Fitting a helical minibinder to an AbiEi antitoxin

We start with an 84-residue minibinder of three helices, set against a bacterial transcriptional regulator, the AbiEi antitoxin of a type IV toxin-antitoxin system. Every structure and outcome here is computed, and none has been checked by experiment.

The target: MTSLSREILTHAAKLPEGAPLVASELLHLGNRAAIDQALSRLAKRGQLIRGSRGVYLFPVTSRFGTRPPEPAKVAEAIARLGGEVVVPSEAASANALGLTTQVPMRQTYLTSGKSRRLQLGKQVLEFKHAPAWKLRLANRPAGQALRAIAGAGPKNAHAVARELRQRLSKAELVELAGTSTHYMPAWLAEELRALRAHG

The starting binder: MKKKYTKKEREKREKKIDKLIKKLAAKLKKEVGLSDEDEQEYIFQLRHKVNELNLDVSSNDKKKIKKIARKLVKKFKKVVKAEQ

The binder's second and third helices meet a target loop running from Arg63 to Glu70. Its Asp38, Glu41 and Glu83 form salt bridges with the loop's arginines, while several side chains gather around the target's Phe64. The first helix lies against the target's Met105.

Are R10Y and E41L together expected to increase affinity for the target? No; a large decrease is expected. The binder's Arg10, in the first helix, sits near the target's like-charged Arg106, so replacing it might seem helpful. But Glu41, in the second helix, pairs with the target's Arg67, and leucine cannot. That loss may be the cause, though the variant has no reliable pose to inspect. The starting design remains the running best.

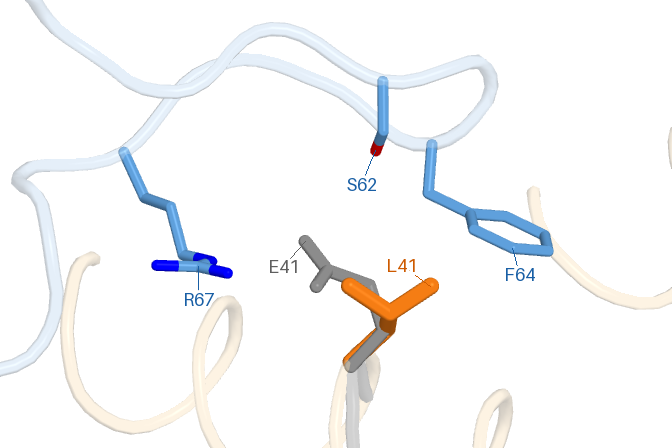
E41L laid onto the earlier pose near the target's Ser62, Phe64 and Arg67, with the old side chain gray, the new one orange and target residues blue. The close-ups each come from a single predicted structure, whose polar contacts are dashed; a bond that most other predictions lack is treated as absent in the text.

What would you expect from Y42F with N51I? Expect stronger binding, probably. Both swaps are in the second helix. Position 42 makes no lasting contact with either ring. Asn51 rests against the target's Lys122, whereas isoleucine also reaches Gln123, and the backbone of the binder's Glu52 gains a hydrogen bond to Lys122. A hydrophobic side chain may suit the carbon stems of those target residues, although the swaps are not tested separately. Both are carried forward.

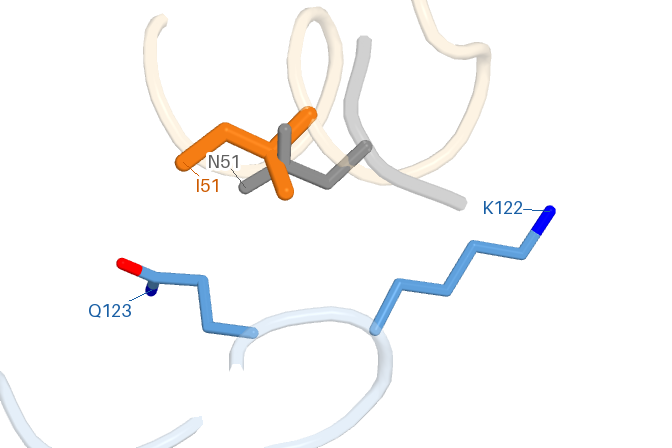
N51I beside the target's Lys122 and Gln123.

Does pairing E11I with K75R favor binding or disfavor it? The prediction favors it. In the first helix, Ile11 settles against the target's Gln102, which glutamate only grazes. In the third, Arg75 gives up lysine's hydrogen bond to the backbone of the target's Phe64 but lies against both Phe64 and Gly65. The binder's Leu28 and Leu34 also close on Phe64, and its Glu41 gains a hydrogen bond to Ser62. A snugger fit around the loop may explain the gain, and the pair joins the running best.

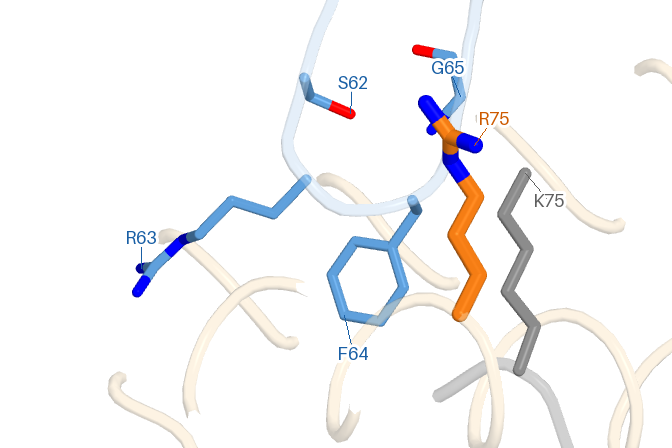
K75R with the target's Ser62, Arg63, Phe64 and Gly65.

Do E41F and R75L together impair binding? Yes, predicted binding is badly impaired. Phe41 spreads along the target loop from Val60 to Arg67, but gives up glutamate's hydrogen bond and salt bridge. Leu75 loses steady contact, and the binder shifts its pose. Touching more of the loop apparently does not make up for what this pair removes.

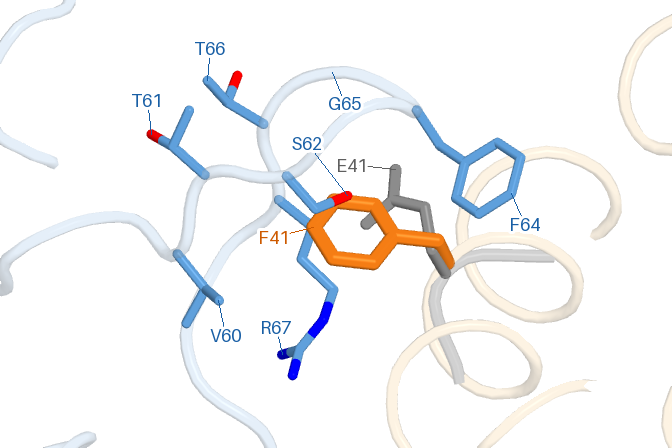
E41F along the target's Val60 to Arg67, with the old binder laid onto the new pose.

Is R10L with R75K expected to increase affinity? No; a steep drop is expected. Arg10 by now lies against the target's Met105, while leucine merely brushes Thr101. Lys75 recovers its backbone hydrogen bond, but the binder's Leu28 and Leu34 leave Phe64, and Glu41 lets go of Ser62. The fit around the loop seems to loosen, and either swap could be responsible.

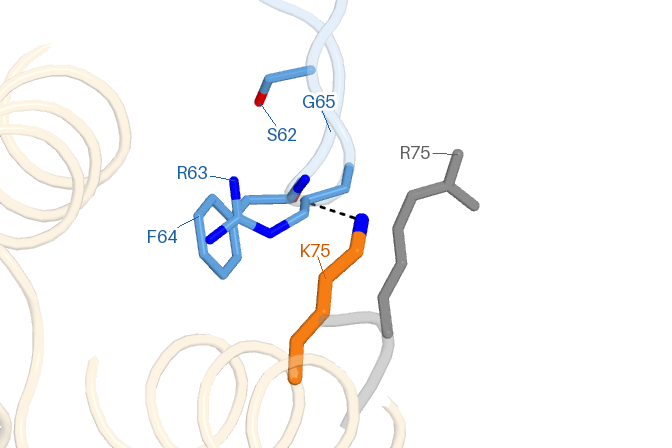
R75K with the target's Ser62, Arg63, Phe64 and Gly65.

What would you expect if L28M and Q45R were applied? Expect much weaker binding, most likely. Leu28, in the first helix, touches the target's Phe64. Gln45, in the second, hydrogen-bonds to Ser62 and the backbone of Gly65, close beside Arg67. An arginine there could crowd the loop and repel Arg67, but that is inference, since no dependable pose emerges.

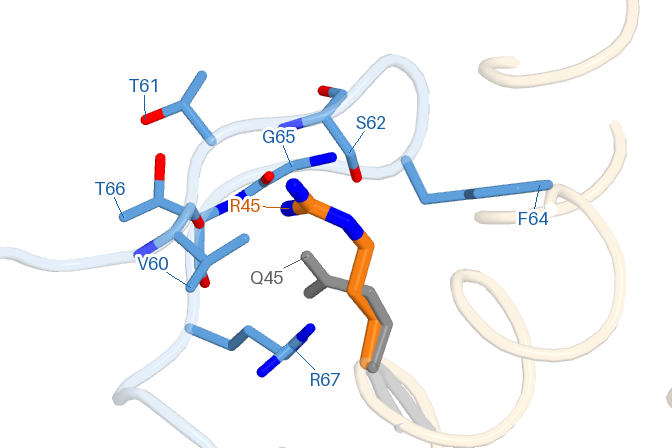
Q45R laid onto the earlier pose, beside the target's Val60 to Arg67.

Does D38A favor binding or disfavor it? It disfavors it, by prediction. Asp38, in the second helix, forms a salt bridge with the target's Arg63, while alanine only skims Phe64. The binder's Leu28 and Leu34 lose Phe64 as well. Because this swap comes alone, it is good evidence that the acid helps hold the loop.

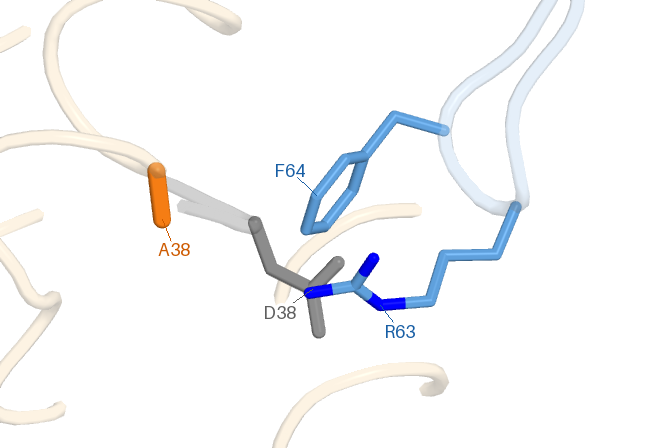
D38A near the target's Arg63 and Phe64.

Does Q45G with E83D impair binding? No; predicted binding is left about intact. Glycine abandons glutamine's hydrogen bonds and scarcely meets the target's Arg67. At the end of the third helix, the shorter Asp83 loses glutamate's salt bridge to Arg63. The contacts do not explain why this costs so little, but neither original side chain looks essential. The running best is unchanged.

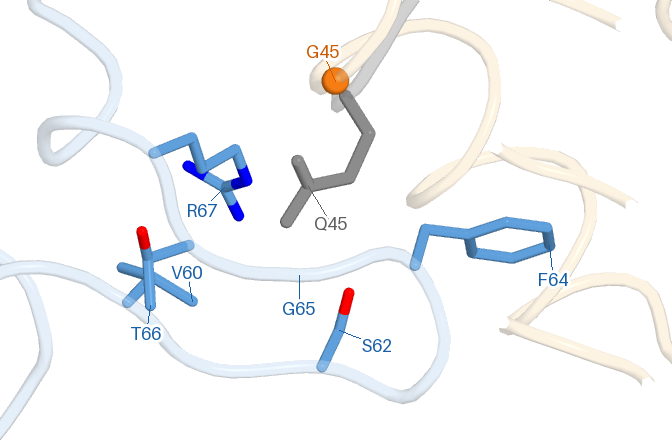
Q45G beside the target's Val60, Ser62 and Phe64 to Arg67.

Is F44T expected to increase affinity? No; a large decrease is expected. Phe44, in the second helix, lies against the target's Arg67 and Glu70. Threonine still touches both and even adds a hydrogen bond to Glu70, yet the pose shifts and the binder's Leu28 and Leu34 come away from Phe64. The broad ring probably seats the helix in a way a small polar group cannot.

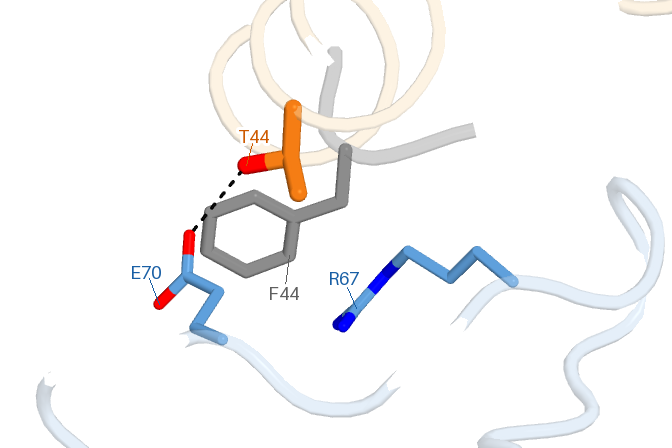
F44T against the target's Arg67 and Glu70.

What would you expect from R75S alone? Expect roughly unchanged binding in the model. Serine makes only glancing contact with the target's Arg63 and Phe64. Elsewhere, the binder's Arg47 regains a salt bridge to Glu70 and its Ile11 reaches Met105, perhaps compensating. So Arg75 is not indispensable, and we should hesitate to blame the earlier paired losses simply on its removal. It stays in the running best.

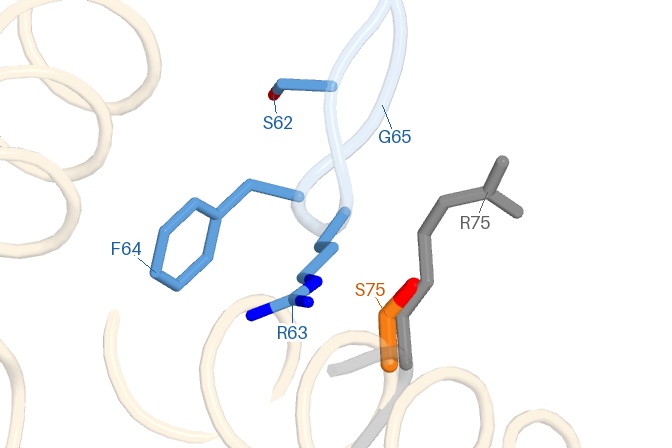
R75S with the target's Ser62, Arg63, Phe64 and Gly65.

Does F76Y favor binding or disfavor it? It is predicted to favor it. In the third helix, tyrosine keeps phenylalanine's contacts with the target's Arg63 and Phe64. The binder's Val80 now meets Arg63 too, while Gln45 loses its hydrogen bond to Ser62. A ring with a polar tip may sit better beside arginine, though no new hydrogen bond appears to account for the gain. Tyr76 is carried forward.

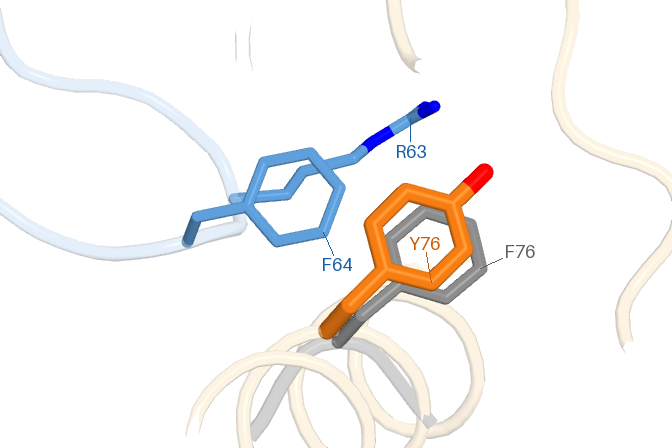
F76Y against the target's Arg63 and Phe64.

Do Q45I and Y76F together impair binding? Yes, severely, according to the prediction. Isoleucine still touches the target's Phe64 and Arg67 but loses the hydrogen bond to Gly65, and Phe76 touches Phe64 without Arg63. Undoing the tyrosine presumably costs something. Since glycine is tolerated at 45, any further harm may come from isoleucine's branched bulk more than from the missing bond.

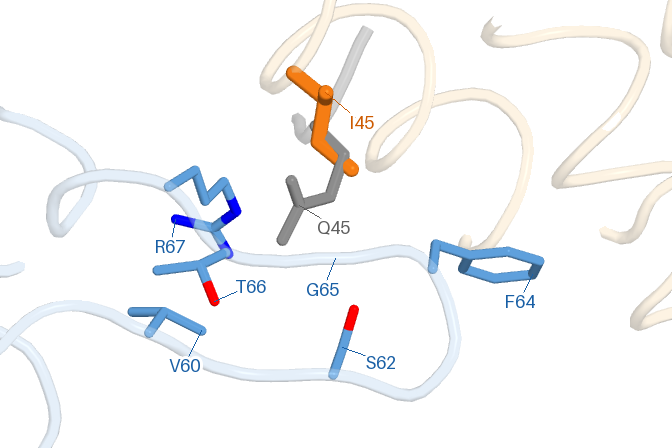
Q45I beside the target's Val60, Ser62 and Phe64 to Arg67.

Is L34M expected to increase affinity? No; no real change is expected. From the loop between the binder's first two helices, either side chain rests on the target's Phe64. Both are hydrophobic and similar in size, which probably makes them interchangeable here. Leucine stays.

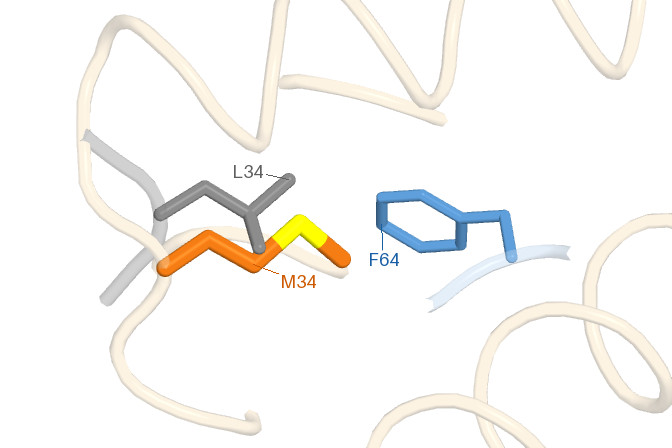
L34M next to the target's Phe64.

What would you expect from E41D with H48F? Weaker binding is the likely result. Asp41 keeps the hydrogen bond to the target's Ser62 and the salt bridge to Arg67, though it no longer presses against Ser62. Farther along the second helix, His48 touches Arg67 and Pro68, while phenylalanine touches only Pro68. Thinner packing at either position could explain the decline.

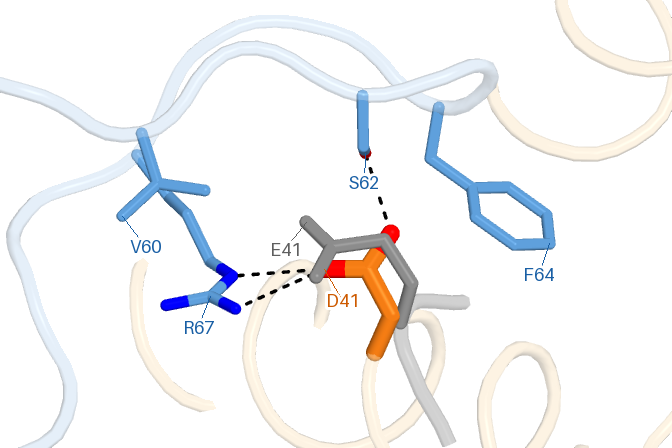
E41D with the target's Val60, Ser62, Phe64 and Arg67.

Does L72T with E83I favor binding or disfavor it? Neither, the prediction suggests. In the third helix, threonine keeps leucine's contact with the target's Phe64. Ile83 cannot form a salt bridge with Arg63, and the binder's Asp38 loses its own bridge too, while gaining contact with Phe64. That tolerance is not explained by the contacts, and it warns us against crediting Asp38's value to its charge alone. Neither swap is kept.

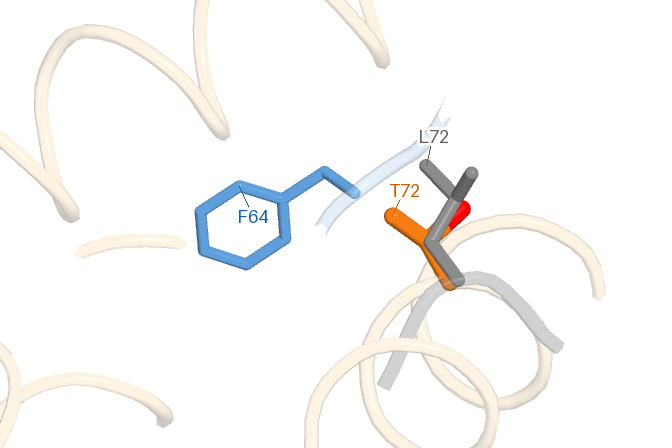
L72T next to the target's Phe64.

The best design overall carries E11I, Y42F, N51I, K75R and F76Y. It is predicted to bind far better than the start, with a confidently modelled interface.

Its sequence: MKKKYTKKERIKREKKIDKLIKKLAAKLKKEVGLSDEDEQEFIFQLRHKVIELNLDVSSNDKKKIKKIARKLVKRYKKVVKAEQ

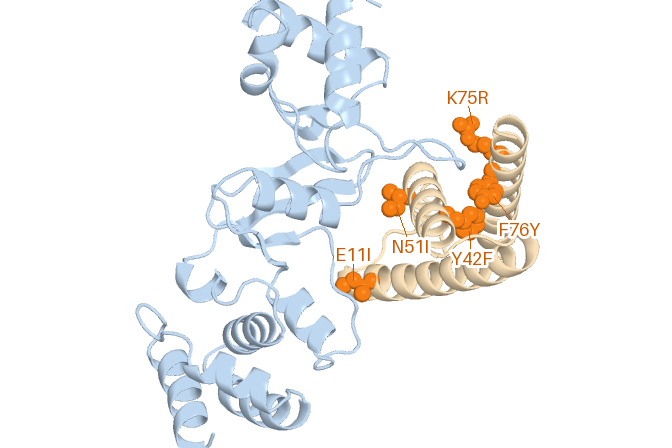
The final complex, with the target pale blue, the binder pale orange and side chains that differ from the start as orange spheres.

So what does this target want? The predictions favor enclosing its Phe64 with hydrophobic and aromatic surface, supplied here by the binder's Leu34, Phe42, Leu72 and Tyr76. They favor acids at binder positions 38 and 41, facing the target's Arg63 and Arg67, a broad ring at 44, and tyrosine over phenylalanine at 76. Ile51 against the target's Lys122 and Gln123, and His48 against its Arg67 and Pro68, look worth keeping, though the evidence for them, as for Glu41, comes from paired swaps.

Binder positions 34, 72, 75 and 83 allow some latitude. The predictions argue against shrinking Phe44 to threonine or Asp38 to alanine and, less cleanly, against hydrophobic residues at 41 or arginine and isoleucine at 45. Above all, they favor keeping the helices seated around the target's Phe64 loop over adding any one contact.